# Minibinder variants against a Cyanophyceae SET domain-containing protein

The target is a SET domain-containing protein from Cyanophyceae.

Target sequence: MIEVKKILNKGRGIIATQDIPKGTLLEVAPVEIFPFEQKQSISETEVFKYYFVQLSEYGKSKDVKRYLIFGLASLCNHEKKPNARVEWIENEIGLWSHLIALKDINKGEEVTLFYTNIDEYINADKFV

Starting binder sequence: GRVKLDLDPDATPDEFYQWIVMVYSEMKDRLSDETLQQIRKISAALEKSPEMREKGNAVYQEFARAHPDGEVTVQEVADFVRALYRLVQ

In silico complex, binder last:
Amino acid sequence: MIEVKKILNKGRGIIATQDIPKGTLLEVAPVEIFPFEQKQSISETEVFKYYFVQLSEYGKSKDVKRYLIFGLASLCNHEKKPNARVEWIENEIGLWSHLIALKDINKGEEVTLFYTNIDEYINADKFV
Amino acid sequence: GRVKLDLDPDATPDEFYQWIVMVYSEMKDRLSDETLQQIRKISAALEKSPEMREKGNAVYQEFARAHPDGEVTVQEVADFVRALYRLVQ
């Protein structure tokens, strides 16, 4: 349903290969959690471009975890009005990400997310 | 002051949940620490409860209908957040 493509002036992105109805589960992928103690080290590497955070954890202030999705969701670009979202699902095997369509997505349309931590990427090189 | 928000009176519960994440990011420099803490707690409740996403979405849709051009004051946003916070208690 989705594939990686190079997108002009945005690097890699995720493209719908068919029409996708709202609510469709696009991907289930395993997730690795980086504890807060590793934040500084991760921020000094290219990995910082691909990890996720959860807004609900900011209320704990000192224990904001970083989530790395081993899947195509990590390559989705940011949009203010995204057409997809990630849900975090834990089961007996471990933590998983579910990439879910928020809206109908047409074939050839880019699949996008809203980054909770977009401010950390203000100088991110999503542009040249 | 006033801000322009993308409000959707026909939002689904999941779109409403996503909107909560967006409004935190866009308004964190304008909202009080108390209001920001309320948004984070609302987000945690919505994360855990599809039923709460449905109930909160109804309140959000009413807010969106009350502001069809998306023009709101910072106080109106804070009041809306407080209403949601009370709902998820």

Structures and outcomes here are computed, not measured, so every verdict on binding is a prediction from a modelled interface.

## 1. Gln18Asp

Gln18Asp, in the binder's first helix, ranks lower than the starting design, which remains the parent. Gln18 lies against the target's Pro82 and Leu102, while the mutant cannot be placed reliably on the target. Both of those neighbours are nonpolar, so a short, charged side chain probably gives up water here and gets little in return.

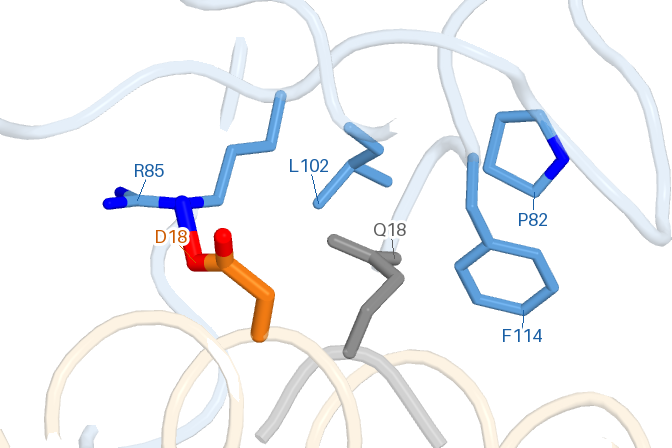
Gln18Asp, with the old side chain in gray, the new one in orange, and target residues Pro82, Arg85, Leu102 and Phe114 in blue. These views use one predicted model apiece and draw its polar contacts as dashes; only those that persist from model to model count as bonds in the text.

## 2. Glu15Met and Glu47Tyr

Pairing Glu15Met in helix 1 with Glu47Tyr in helix 2 gives a predicted loss. In the parent, Glu15 only grazes target Leu102 and Lys103, and Glu47 hydrogen-bonds to target Ser56. The mutant's position is uncertain. Disruption of that hydrogen bond is a plausible cause, but the two mutations cannot be judged separately, and neither is kept.

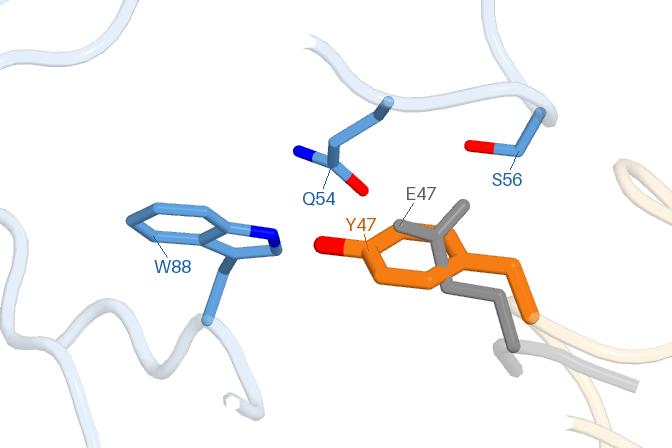
Glu47Tyr, shown with target residues Gln54, Ser56 and Trp88.

## 3. Gln18Val

The helix 1 mutant Gln18Val comes out ahead in the prediction and becomes the parent. Valine keeps the glutamine's contacts with target Pro82 and Leu102 and adds one with target Arg85. A compact hydrophobic side chain seems to suit this largely nonpolar patch better than an amide or the carboxylate of mutant 1.

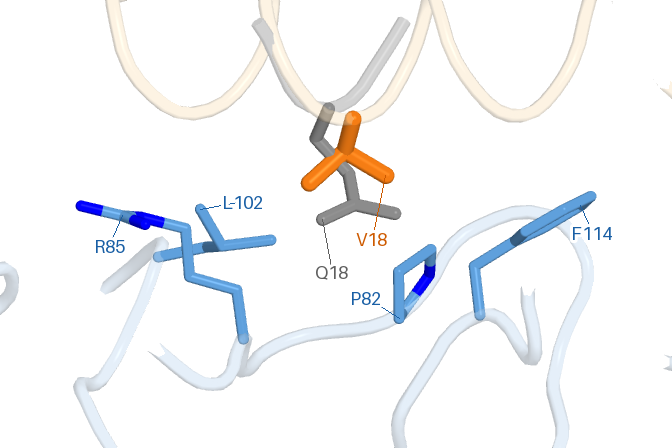
Gln18Val among the target's Pro82, Arg85, Leu102 and Phe114.

## 4. Asp14Tyr

Asp14Tyr, near the start of helix 1, brings a large predicted loss and is dropped. Asp14 rests against target Arg85 and forms a salt bridge with it; with tyrosine, no dependable arrangement of the complex emerges. The mutation removes a complementary charge and adds a bulky ring, and either could be responsible.

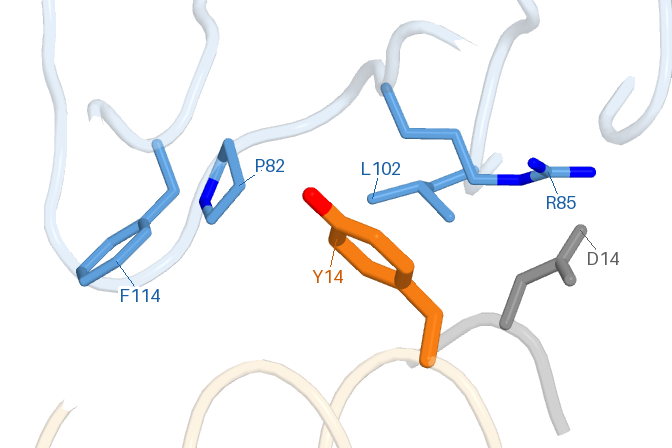
Asp14Tyr, with target Pro82, Arg85, Leu102 and Phe114.

## 5. Met22Asn

With Met22Asn in helix 1, the design ranks lower, so the parent stands. Asparagine still meets target Phe114, as methionine does, and adds a hydrogen bond to the backbone of target Lys80. Elsewhere, binder Ala44 gains contact with target Ser56, but binder Arg40 loses target Gly59, and binder Arg53 loses a salt bridge to target Glu87. The new hydrogen bond apparently does not make up for these losses and a more polar partner for the phenyl ring.

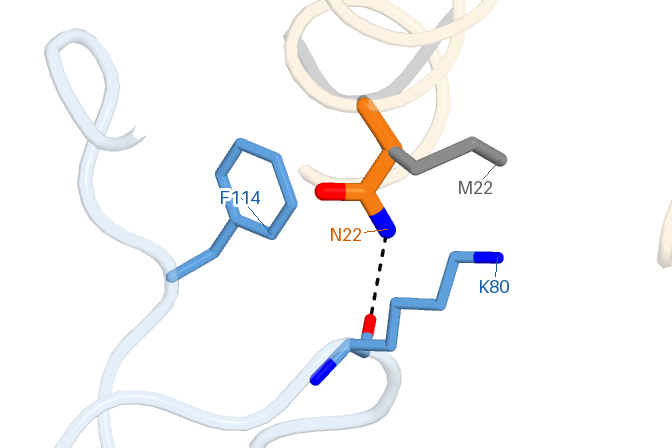
Met22Asn beside target Lys80 and Phe114.

## 6. Lys28His

Lys28His, in the loop after helix 1, leaves the ranking essentially unchanged and is not adopted. Lysine forms a salt bridge with target Asp119, whereas the shorter, mostly neutral histidine hardly reaches it. This ion pair therefore seems to contribute little, as is common when charges remain exposed to water.

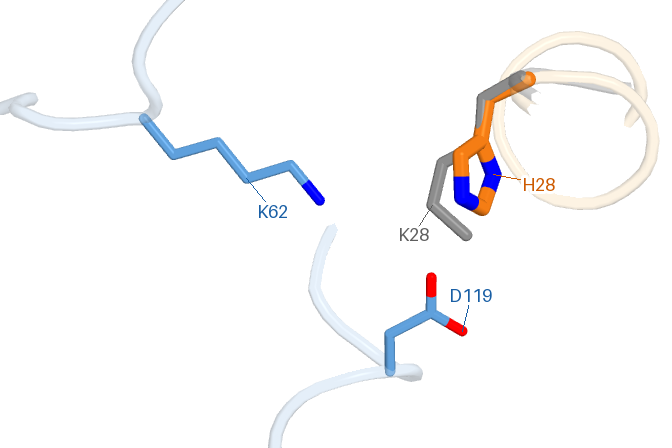
Lys28His, with the target's Lys62 and Asp119.

## 7. Ile39Met and Arg40Lys

The helix 2 double mutant, Ile39Met with Arg40Lys, comes out behind in the prediction and is set aside. Ile39 has a marginal contact with target Leu55, and Met39 has no persistent one. Arg40 lies along target Leu55, Tyr58 and Gly59 and hydrogen-bonds to the Tyr58 backbone. Lysine preserves that bond and the positive charge, but trades the broad packing for contact with target Ser56. The lost coverage may explain the result, though this pair alone cannot establish it.

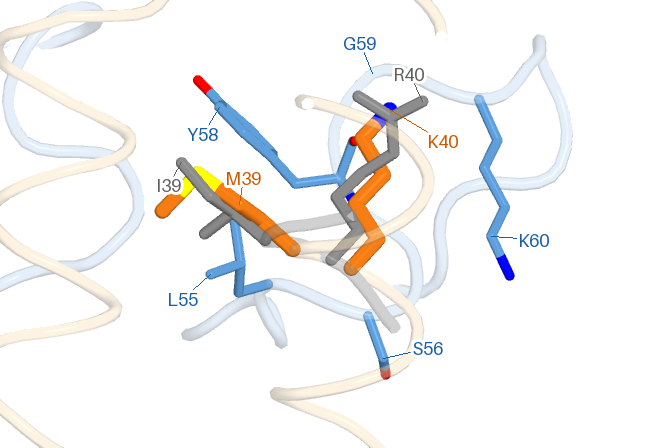
Arg40Lys and Ile39Met, with target Leu55, Ser56, Tyr58, Gly59 and Lys60.

## 8. Tyr17Trp and Val18Ile

Together, Tyr17Trp and Val18Ile in helix 1 rank lower than the parent, and neither is carried forward. Trp17 settles against target Arg85, which tyrosine only brushes, and Ile18 keeps the valine's contacts with target Pro82, Arg85 and Leu102. Binder Val21 and Met22 also pick up target Leu55 and Lys80, respectively. The contacts do not explain the loss, a reminder that touching more of the target need not improve predicted binding.

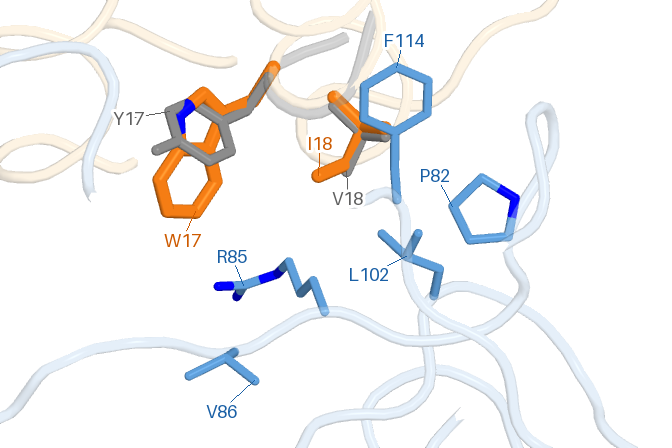
Val18Ile and Tyr17Trp, with target Pro82, Arg85, Val86, Leu102 and Phe114.

## 9. Tyr24Ile

A large predicted loss follows from Tyr24Ile in helix 1, so tyrosine stays. Its ring sits against target Leu55 and Tyr58, the same patch that binder Arg40 covers from helix 2. The isoleucine mutant has no well-defined placement. Hydrophobicity alone seems insufficient here, and the reach and flat face of the ring probably matter.

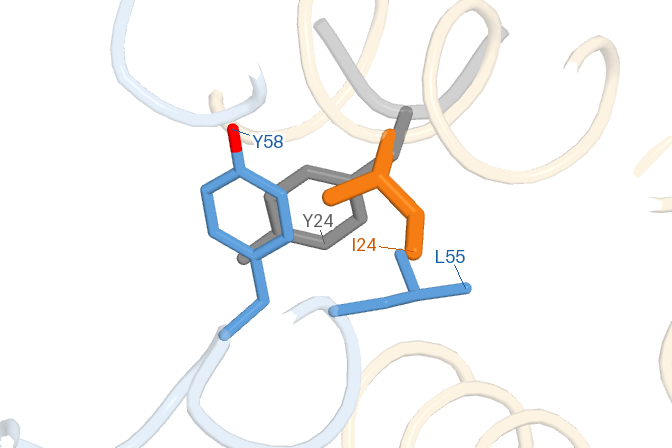
Tyr24Ile next to target Leu55 and Tyr58.

## 10. Glu47Leu

Glu47Leu in helix 2 ranks far lower and is discarded. The leucine side chain cannot reproduce the glutamate's hydrogen bond to target Ser56, and the modelled complex becomes unreliable. As a single mutation, it shows what mutant 2 could only suggest: the prediction is sensitive to position 47, plausibly through that polar contact.

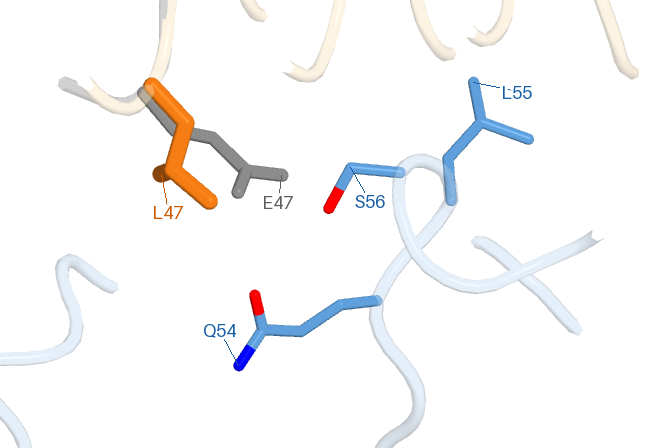
Glu47Leu, with the target's Gln54, Leu55 and Ser56.

## 11. Val21Glu

The helix 1 mutant Val21Glu comes out about level with the parent, which is retained. Valine contacts target Phe114 and Thr116. Glutamate stays against Phe114, extends to target Leu55 and hydrogen-bonds to Thr116. That bond may offset the cost of bringing a charge into the interface, while the side chain's methylene groups supply some nonpolar contact.

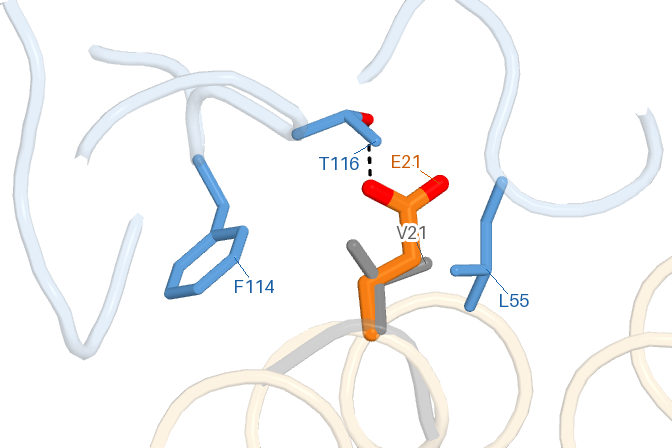
Val21Glu among target Leu55, Phe114 and Thr116.

## 12. Thr12Trp and Glu47Lys

Combining Thr12Trp, in the loop before helix 1, with Glu47Lys in helix 2 puts the design far behind in the prediction. The parent's Thr12 touches target Lys22, and its Glu47 bonds to target Ser56; the mutant's contacts are too uncertain to read. Lysine cannot accept a hydrogen bond as glutamate does, which fits the earlier results at position 47, but the bulky tryptophan may also contribute. Both mutations are dropped.

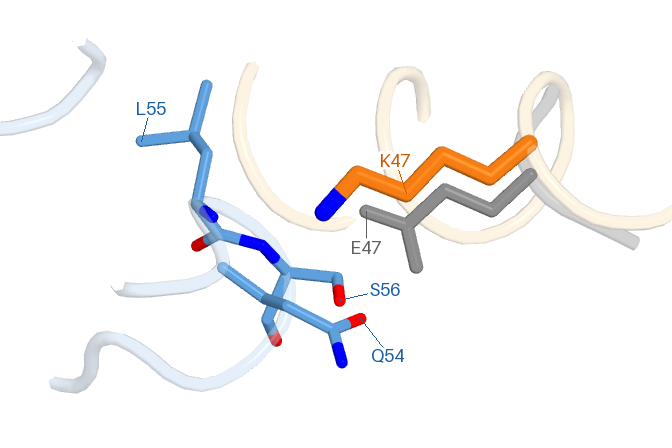
Glu47Lys laid onto the parent's pose, with target Gln54, Leu55 and Ser56.

## 13. Glu47Gln

Glu47Gln in helix 2 gives a predicted loss, and the parent keeps its glutamate. Although similar in size and capable of hydrogen bonding, glutamine loses the bond to target Ser56 and makes only glancing contact with target Glu87 and Trp88. The loss is smaller than with leucine, suggesting that polarity helps but that the carboxylate itself is preferred.

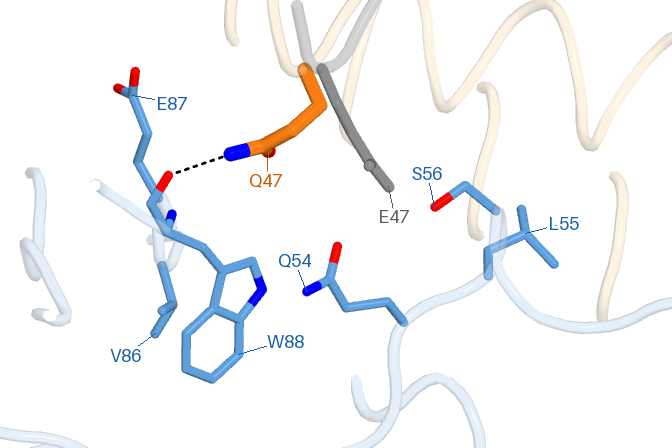
Glu47Gln, with target residues including Ser56, Glu87 and Trp88.

## 14. Ile39Met and Ser43Trp

The mutant carrying Ile39Met and Ser43Trp, a turn apart on helix 2, ranks far lower and is not kept. Ser43 sits directly against target Leu55, which Ile39 only skims, and the mutant cannot be positioned with confidence. Crowding by a large indole in a space occupied by serine is a reasonable guess, although two residues change at once.

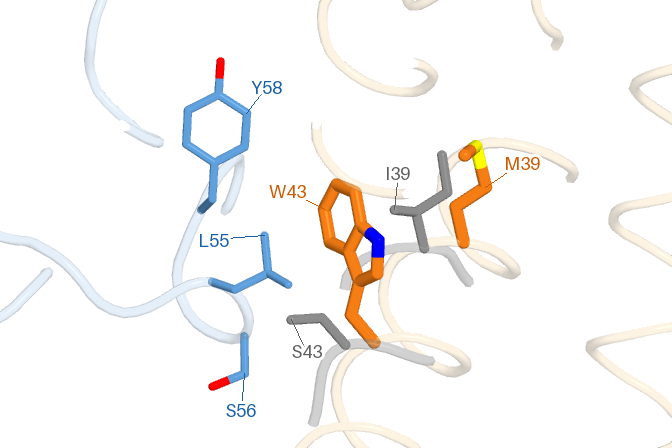
Ser43Trp and Ile39Met, with target Leu55, Ser56 and Tyr58.

## 15. Ile39Met

On its own, Ile39Met in helix 2 makes no appreciable difference to the prediction, and the parent is unchanged. The faint contact with target Leu55 fades, with nothing lasting in its place. This points to Arg40Lys and Ser43Trp as the likely causes of the losses in mutants 7 and 14, provided the paired mutations act independently.

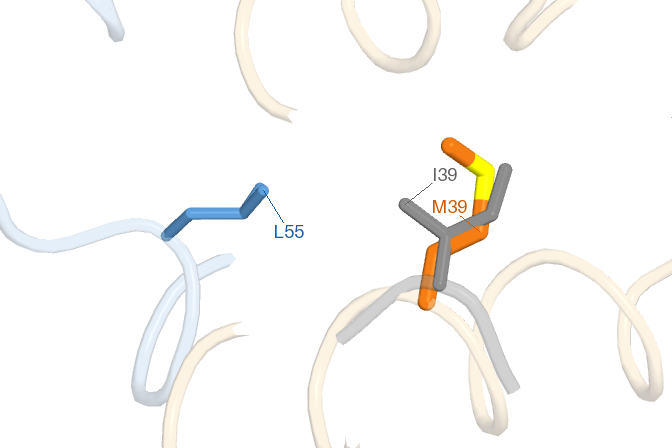
Ile39Met, shown with target Leu55.

## 16. Met22Tyr

Met22Tyr in helix 1 yields a predicted gain, and this mutant becomes the parent. Like methionine, tyrosine rests against target Phe114. Elsewhere, binder Lys28 gains packing against target Asp119, while binder Val18 loses contact with target Pro82. With asparagine behind methionine and tyrosine ahead of it, Phe114 appears to favor a partner with a broad nonpolar surface, perhaps especially another ring.

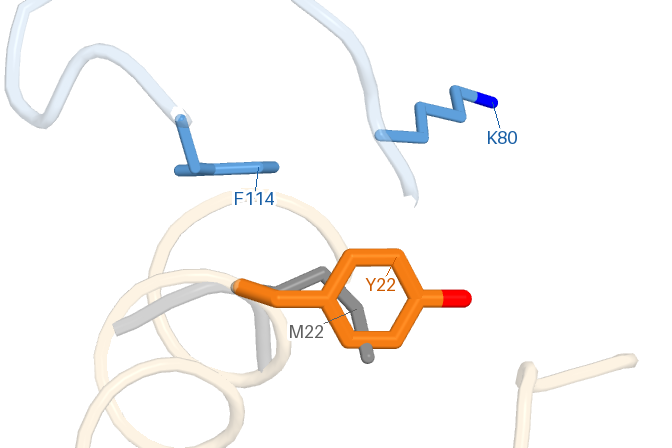
Met22Tyr beside the target's Lys80 and Phe114.

## 17. Asp6Leu and Arg40Phe

Asp6Leu, in the binder's N-terminal loop, and Arg40Phe, in helix 2, together rank higher, and both pass into the parent. Leu6 gives up the aspartate's salt bridge with target Lys81 but lies against both target Lys80 and Lys81, whose side chains have long nonpolar stems. Phe40 loses the hydrogen bond to the target's Tyr58 backbone yet, unlike lysine in mutant 7, still covers Leu55, Tyr58 and Gly59. Binder Ser43 also gains contact with target Ser56. Nonpolar packing seems to outweigh the lost polar bonds, but neither mutation can be credited alone.

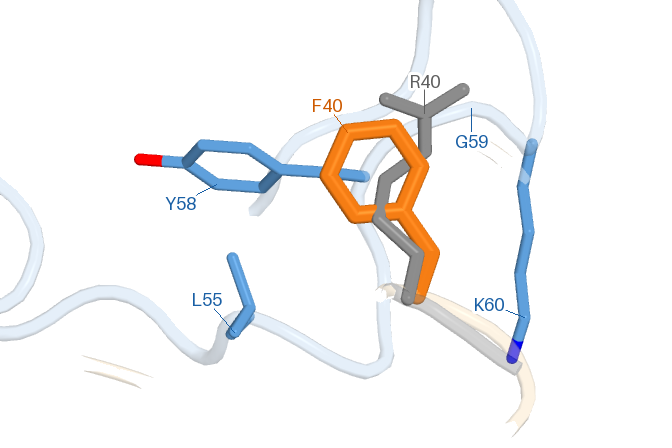
Arg40Phe, with target Leu55, Tyr58, Gly59 and Lys60.

## 18. Gln37Ser

Gln37Ser in helix 2 ranks about the same as the parent and is not taken up. Glutamine scarcely reaches target Gly59, and serine makes no consistent contact with the target. Like position 39, this site appears too peripheral for the change to matter.

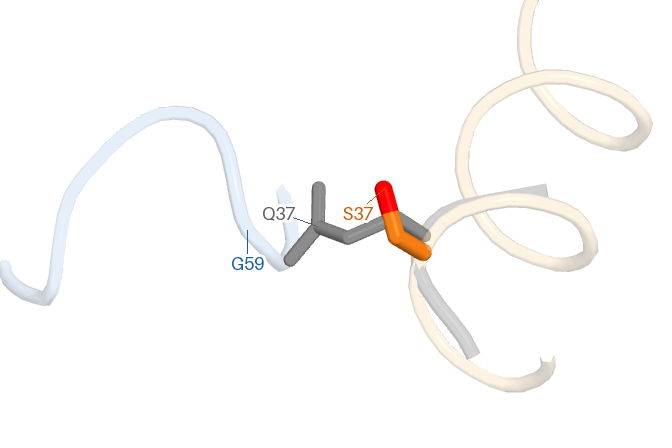
Gln37Ser, shown with target Gly59.

## The resulting design

The best design of the series is mutant 17, which carries Asp6Leu, Gln18Val, Met22Tyr and Arg40Phe. It ranks far higher than the start, and its interface is predicted with confidence.

Final binder sequence: GRVKLLLDPDATPDEFYVWIVYVYSEMKDRLSDETLQQIFKISAALEKSPEMREKGNAVYQEFARAHPDGEVTVQEVADFVRALYRLVQ

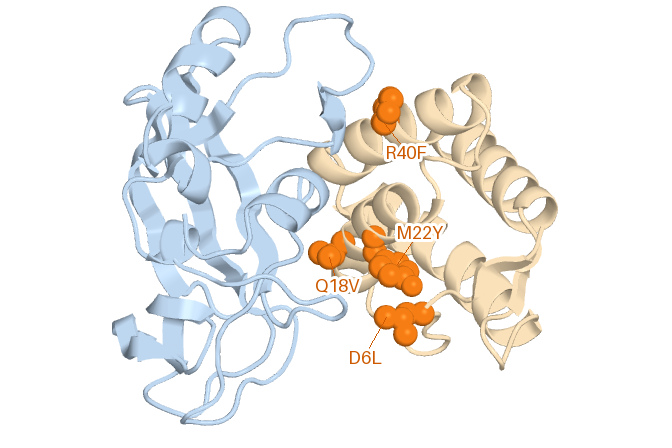
The whole final complex, with the target in pale blue, the binder in pale orange and the side chains that differ from the start as orange spheres.

## What this target wants from a binder

The predictions favor nonpolar side chains of suitable shape along two binder helices. On helix 1, these are a compact valine at 18 against target Arg85 and Leu102, and an aromatic ring at 22 against target Phe114. The target's Leu55 and Tyr58 are well served by the binder's Tyr24 together with a broad, flat side chain at 40. Phenylalanine there is supported only in combination with leucine at 6.

Two acidic binder residues also appear worth preserving: Asp14, paired with target Arg85, and Glu47, hydrogen-bonded to target Ser56. Every mutant that replaces either ranks lower, even with the conservative Glu47Gln. By contrast, binder positions 21, 28, 37 and 39 each tolerate the one substitution tried.

The predictions argue against aspartate at 18, a small polar residue at 22 and loss of the ring at 24. On less direct evidence, they also disfavor lysine at 40, a bulky residue at 43, and enlarging 17 and 18 together.